Designing a minibinder against ferredoxin III

The target is ferredoxin III from Pseudomonadota, possibly one domain of it: MQTQTRDGRAWTPDYLLAIDARVCIGCGRCYKVCGRGVMTLMGVTDEDELVDPDEDDIERKVMALVDAGACIGCGACARVCPTNCQRHGAA

The starting design is a 92-residue minibinder: GSERERVRELINIGVKLIDKTIKELDLDKDMKDILNEFKEMLQEAETLFEVDMLMIALYEMLKKNKIYEESKKDKEARELYKFLKEYVKALQ

Predicted complex (target, then binder):
């Protein structure tokens, strides 16, 4: 039997659904907290293309969602993200 | 009831493990902040399902970051990490 959350709702998984590359700062906190391989570091080019972070011609690094199916909905990545770049939901 | 007692016991184990990890290892600021946030998530859990999910997430995070391997020197820490591993294994 499931119990309710502190605000009276039934518990619902908090799946990572999206990362907004324009807001993400590439800090890697979500990558460090997630042991399931849901997101990874990517590079962003002058032309806003996502590429391997080891490419010479990148302007910045961001996190990108690469294996949504591995997410268990624990919400840890939301707790550690310093920006509002992530969207979560119950699938 | 008895589920709430079990939840509290498991939260205490996870919190103690995190506290010892922060105290015993020379972790960078980001990793310390991450572990402290995880500790808060554990303390907010109310159901066994939530605690089980968080224990899986904790074990996998510690393993990925090789923290599980580096805590072998402290006997109590080894016992807590062994408990976590066996607990997660039994859930799967």
């Amino acid at each position: 039997m499931q119990t309710q959350t502190r605000d009276g709702r039934a518990w619902t998984p908090d799946y990572l659904l999206a990362i907004d590359a324009r807001v993400c700062i590439g800090c890697g906190r979500c990558y460090k907290v997630c042991g399931r391989g849901v997101m990874t570091l990517m590079g962003v080019t002058d032309e806003d293309e996502l590429v391997d972070p080891d490419e010479d011609d990148i302007e910045r690094k961001v996190m990108a969602l690469v294996d949504a199916g591995a997410c268990i909905g624990c919400g840890a990545c939301a707790r550690v993200c310093p920006t509002n770049c992530q969207r979560h939901g119950a699938a | 009831g008895s589920e709430r007692e079990r939840v509290r016991e498991l939260i205490n184990i996870g919190v103690k493990l995190i506290d010892k990890t922060i105290k015993e290892l020379d972790l960078d600021k980001d990793m310390k902040d991450i572990l402290n946030e995880f500790k808060e998530m554990l303390q907010e859990a109310e159901t066994l399902f939530e605690v089980d999910m968080l224990m899986i997430a904790l074990y996998e995070m510690l393993k990925k970051n090789k923290i599980y391997e580096e805590s072998k020197k402290d006997k109590e820490a080894r016992e807590l990490y062994k408990f976590l591993k066996e607990y997660v294994k039994a859930l799967q």

The site on the target combines nonpolar residues (Trp11, Pro13, Val33, Ile72, Cys74, Ala76, Val80) with positively charged ones (Arg29, Lys32, Arg36, Arg79). The binder meets it mainly with its second and third helices. All structures and binding effects described here are computed, and none is measured. Each step edits the parent sequence, meaning the best design so far.

1. Binder Met31 lies against target Lys32, and Glu46, in a binder loop, against target Arg6. On the third helix, Lys64 hydrogen-bonds to the target backbone at Tyr31 and Cys34. Do Met31Arg, Glu46Lys and Lys64Gly together help or hurt? Prediction: They hurt. Arg31 puts a like charge beside target Lys32, Lys46 only grazes target Arg9, and Gly64 makes no lasting contact. Repulsion and lost hydrogen bonds are both plausible causes, but we cannot separate them.

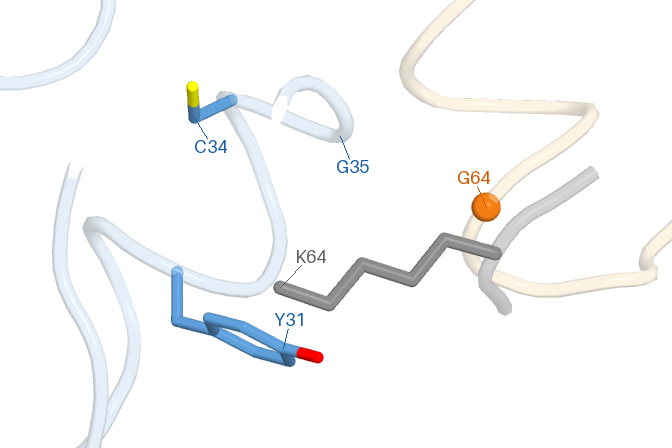
Lys64Gly beside target Tyr31, Cys34 and Gly35, with the old side chain in gray, the new residue in orange and target residues in blue. The close-ups each come from a single predicted structure, whose polar contacts are dashed; the text counts only contacts that most of the models share.

2. Phe49, on the binder's third helix, rests against target Trp11. Would the Phe49Tyr variant be a stronger or a weaker candidate for binding the target? Prediction: Neither; it seems equivalent. Tyr49 still meets Trp11, so either ring probably serves. Elsewhere a hydrogen bond appears and a salt bridge goes. The parent sequence stays.

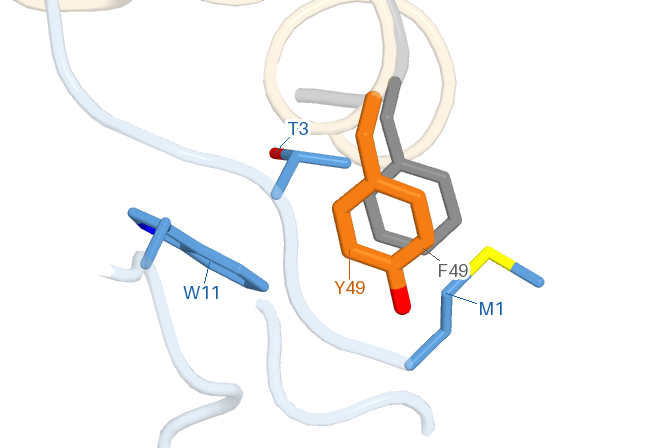
Phe49Tyr with target Met1, Thr3 and Trp11.

3. Return to binder Met31, on the second helix against target Lys32. If we make Met31Asp, do we lose affinity? Prediction: Yes, affinity falls. Asp31 does form a salt bridge with Lys32, but binder Asp30 loses its own, and binder Asp33 and Ile34 let go of target Arg29. The added acid may simply compete with a neighbor for the same partner.

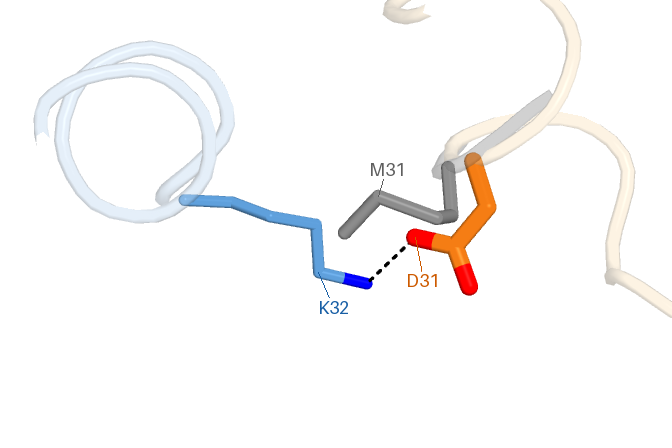
Met31Asp beside target Lys32.

4. Val15, on the binder's first helix, has no consistent contact with the target. Is Val15Ser an upgrade? Prediction: Yes, an upgrade. Ser15 makes no lasting contact either, and a few contacts elsewhere disappear, so the interface does not explain the gain. Val15Ser enters the parent sequence.

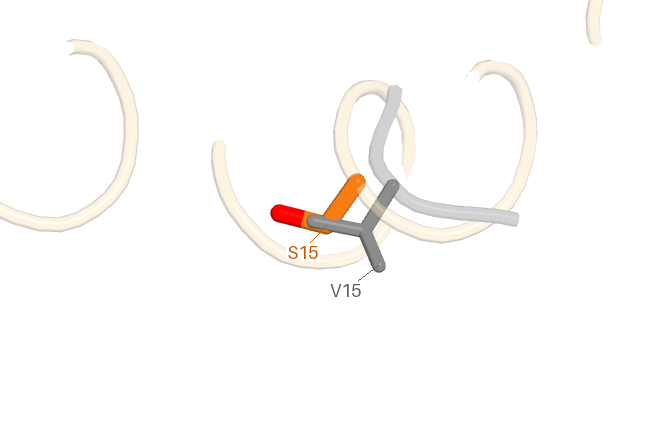
Val15Ser, with no target residue near enough to draw.

5. In this parent sequence, Asp33 on the second helix only brushes target Arg29. Does Asp33Glu help or hurt? Prediction: Neither. The longer glutamate reaches Arg29 and forms a salt bridge, but such a pair may gain little over two charges bathed in water. Asp33 stays.

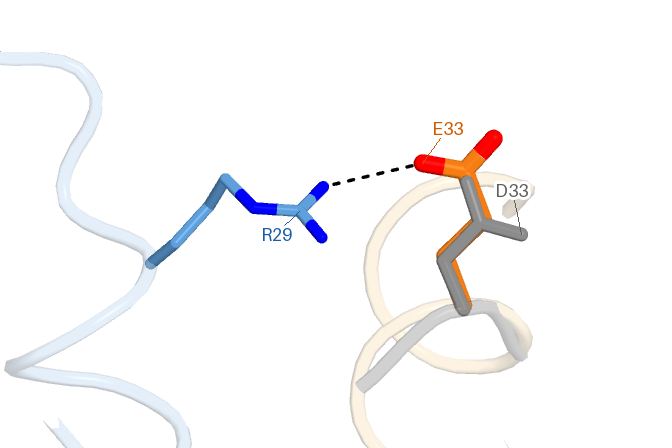
Asp33Glu beside target Arg29.

6. Met61, on the binder's third helix, presses against target Val33. Would Met61Gly make a stronger or a weaker candidate? Prediction: Much weaker, it seems. Gly61 merely skims target Lys32, Val33 and Gly35. Binder Phe38 now reaches Val33, while binder Ile34 loses target Val80. Glycine probably leaves a gap in the nonpolar packing, and it may also loosen the helix.

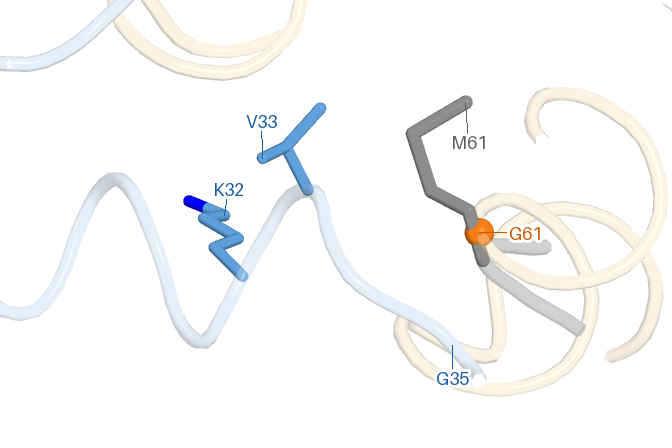
Met61Gly with target Lys32, Val33 and Gly35.

7. Binder Asp33 brushes target Arg29, Met41 on the same helix covers target Ala76 and Arg79, and binder Glu46 now pairs with target Arg9. If we make Asp33Glu, Met41Lys and Glu46Lys, do we lose affinity? Prediction: Yes, affinity falls. Glu33 bridges to Arg29, Lys41 shifts to target Gly75, and Lys46 has no regular partner. Asp33Glu alone is neutral, so suspicion falls on the lysines, which bring positive charge toward an arginine-rich surface.

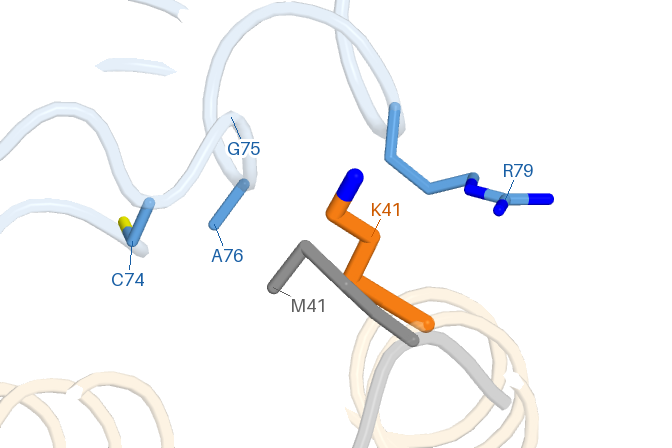
Met41Lys with target Cys74, Gly75, Ala76 and Arg79.

8. Binder Glu46 pairs with target Arg9. On the third helix, Glu50 leans on target Trp11 and Asn65 hydrogen-bonds to the backbone of target Lys32. Is the combination of Glu46Gln, Glu50Met and Asn65Ile an upgrade? Prediction: No, a large downgrade. The binder docks differently: Met50 meets target Val33, Ile65 meets Trp11 and makes a backbone hydrogen bond with Arg9, and Gln46 is unengaged. Losing a polar anchor while adding greasy surface may favor this other arrangement.

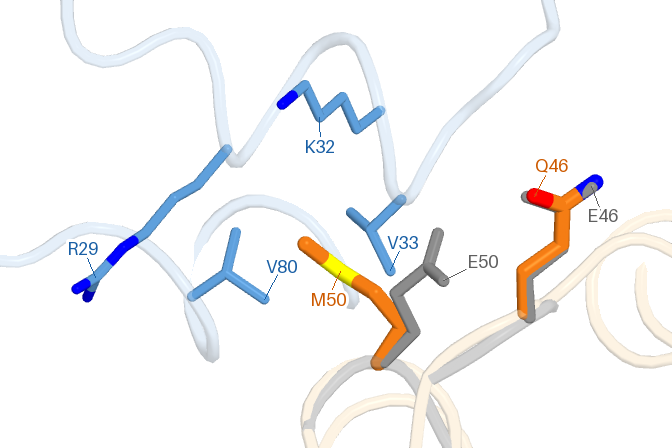
Glu50Met and Glu46Gln with target Arg29, Lys32, Val33 and Val80, the parent binder overlaid on the variant's pose.

9. Binder Glu46 pairs with target Arg9, its loop neighbor Thr47 touches target Thr5, and binder Phe49 rests on target Trp11. Do Glu46Ala, Thr47Tyr and Phe49Trp help or hurt? Prediction: Neither. Ala46 gives up the salt bridge, Tyr47 lies against Arg9, and Trp49 spans Thr5 and Trp11. Binder Glu50 and Met53 lose Trp11, so the larger rings may just trade one set of contacts for another. The parent sequence stands.

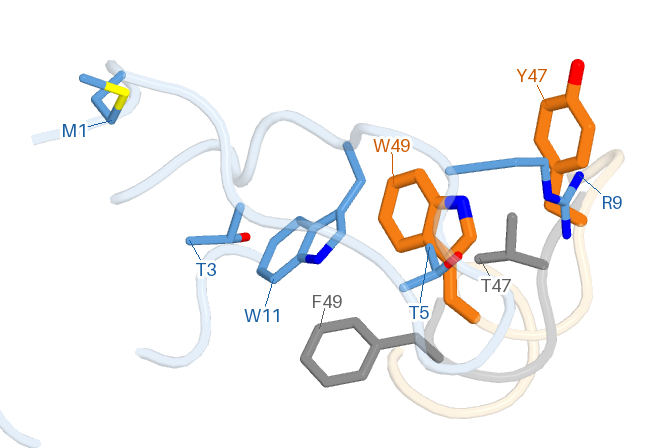
Phe49Trp and Thr47Tyr with target Met1, Thr3, Thr5, Arg9 and Trp11.

10. Binder Glu3, on the first helix, has no regular target partner. Glu37, on the second, bridges to target Arg79, and binder Met61 sits on target Val33. Would Glu3His, Glu37Lys and Met61Trp make a stronger or a weaker candidate? Prediction: Far weaker, it seems. No reliable bound arrangement emerges, so we have no new contacts to read. Lysine may repel Arg79, and tryptophan may be too bulky at Val33, but both ideas are conjecture.

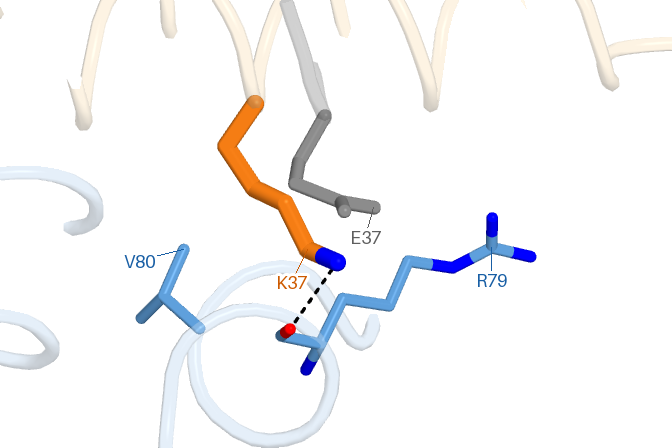
Glu37Lys with target Arg79 and Val80.

11. Along the binder's third helix, Phe49 touches target Trp11, Met53 touches target Trp11, Ile72 and Cys74, and Glu60 lies on target Gly35 while bridging to target Arg36. If we make Phe49Tyr, Met53His and Glu60Asp, do we lose affinity? Prediction: No, we gain it. Tyr49 contacts target Gln2, Trp11 and Pro13, His53 contacts Trp11, Pro13 and Ile72, and Asp60 keeps the glutamate's partners. Binder Glu46 loses its bridge to target Arg9. The two rings may cover the Trp11 and Pro13 patch more fully. Phe49Tyr alone is neutral in step 2, so the gain probably needs at least one of the other edits. All three enter the parent sequence.

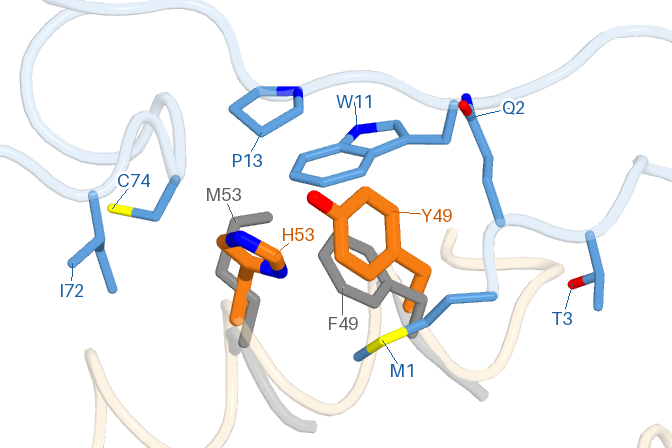
Met53His and Phe49Tyr with target residues including Gln2, Trp11, Pro13, Ile72 and Cys74.

12. Binder Glu40, on the second helix, bridges to target Arg79. On the third, Leu48 grazes target Thr3 and Ile56 fits against target Ile72. Is the set Glu40Leu, Leu48Tyr and Ile56Phe an upgrade? Prediction: No, a downgrade. Leu40 hardly reaches Arg79, Tyr48 finds no partner, and Phe56, though larger, only skims Ile72. The lost salt bridge and the poorer fit could each contribute.

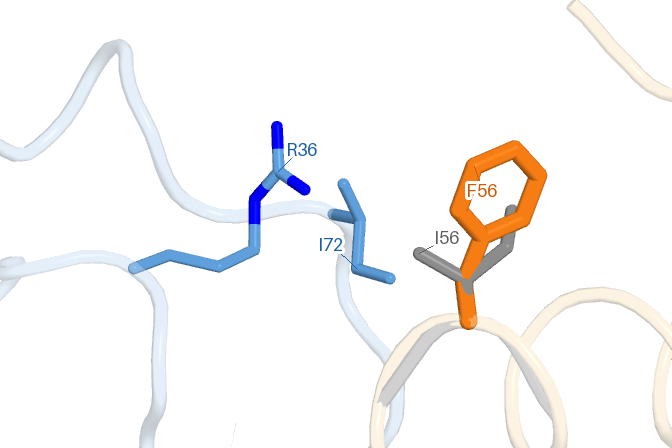
Ile56Phe with target Arg36 and Ile72.

13. Binder Asp33 still just brushes target Arg29. Does Asp33Gln help or hurt? Prediction: Neither. Gln33 hydrogen-bonds to Arg29, and binder Glu37 switches its salt bridge from target Arg79 to Arg29. Together with step 5, this suggests that position 33 accepts several polar side chains, charged or not. The edit is not kept.

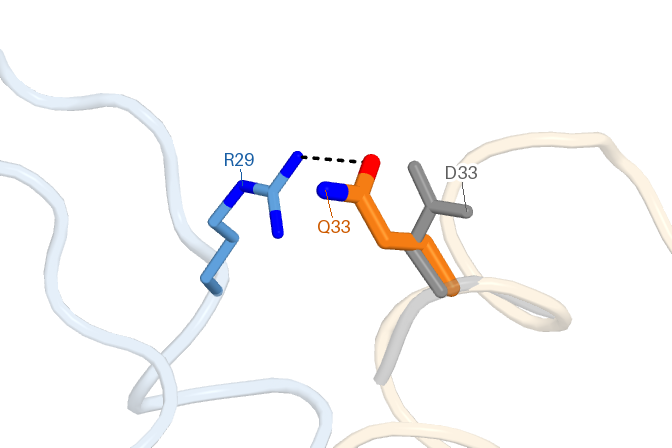
Asp33Gln beside target Arg29.

14. Binder Leu48 grazes target Thr3, binder Tyr49 covers target Gln2, Trp11 and Pro13, and binder Met61 rests on target Val33. Would Leu48Tyr, Tyr49Gln and Met61Lys make a stronger or a weaker candidate? Prediction: Far weaker, it seems. The variant cannot be placed on the target with any certainty. Taking a ring away from Trp11 and putting a charge against Val33 are both likely costs, though neither is tested alone.

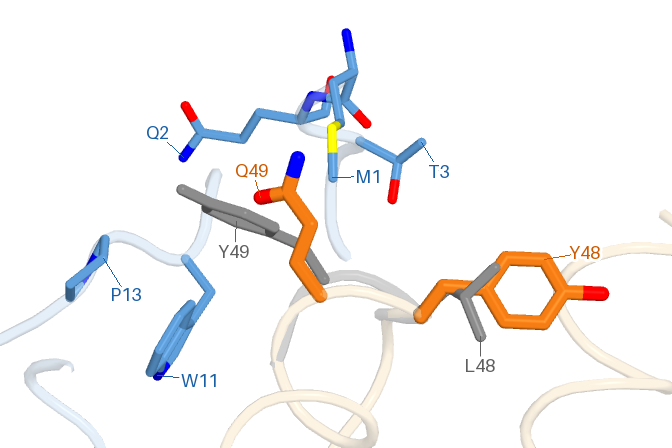
Tyr49Gln and Leu48Tyr with target Met1, Gln2, Thr3, Trp11 and Pro13, the variant overlaid on the parent's pose.

15. Binder Asn65 hydrogen-bonds to the backbone of target Lys32. If we make Asn65Ser, do we lose affinity? Prediction: Yes, affinity falls sharply. Ser65 holds no lasting contact, and the second helix rearranges its contacts, gaining some while binder Ile34 loses target Arg29 and Val80. Serine is probably too short to make a bond that sets the binder's position. That reading also fits step 8, where isoleucine's side chain cannot make the bond at all.

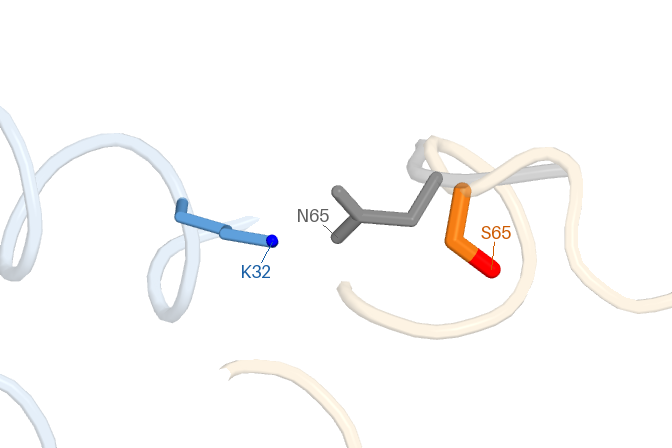
Asn65Ser beside target Lys32.

16. On the binder's second helix, Ile34 nestles among target Arg29, Lys32, Val33 and Val80, while binder Glu37 and Glu44 bridge to target Arg79. Is the set Ile34Val, Glu37Gln and Glu44Asp an upgrade? Prediction: No, more of a sidegrade. Val34 keeps the same neighbors and Asp44 keeps its bridge. Gln37 hydrogen-bonds to Arg29 and the Arg79 backbone and touches Val80, which may offset its lost charge. The parent sequence is unchanged.

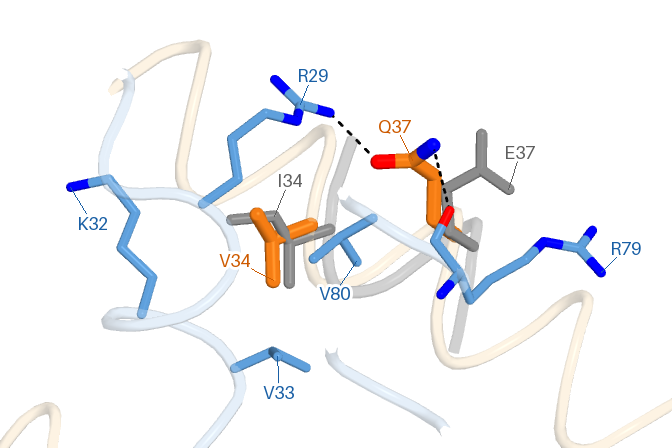
Ile34Val and Glu37Gln with target Arg29, Lys32, Val33, Arg79 and Val80.

The best design comes from step 11 and carries Val15Ser, Phe49Tyr, Met53His and Glu60Asp. It is predicted to be a far better binder than the start, and its interface is modelled with confidence.

Final sequence: GSERERVRELINIGSKLIDKTIKELDLDKDMKDILNEFKEMLQEAETLYEVDHLMIALYDMLKKNKIYEESKKDKEARELYKFLKEYVKALQ

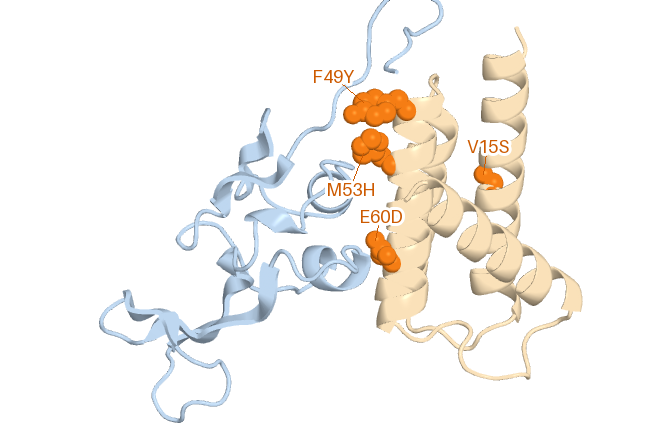
The whole final complex, with the target in pale blue, the binder in pale orange and the side chains that differ from the start as orange spheres.

What, then, does this target want from a binder? The predictions most clearly favor keeping binder Met61 against target Val33 and binder Asn65 on the backbone of target Lys32, since a single edit that shortens either brings a large predicted loss. On the same helix they favor, as a set, rings at 49 and 53 over target Trp11 and Pro13 and aspartate at 60 beside target Arg36. Binder Ile56 and Lys64 also look worth keeping, although that evidence comes from combined edits.

On the second helix, the predictions favor a branched nonpolar residue at 34, methionine at 41, and acids at 30, 40 and 44 facing target Arg29, Lys32 and Arg79. Binder position 33 tolerates polar swaps, and serine at 15 is favored for reasons the contacts do not reveal. The predictions argue against adding positive charge near the target's basic residues, and against adding a salt bridge that displaces existing ones, as aspartate does at binder position 31.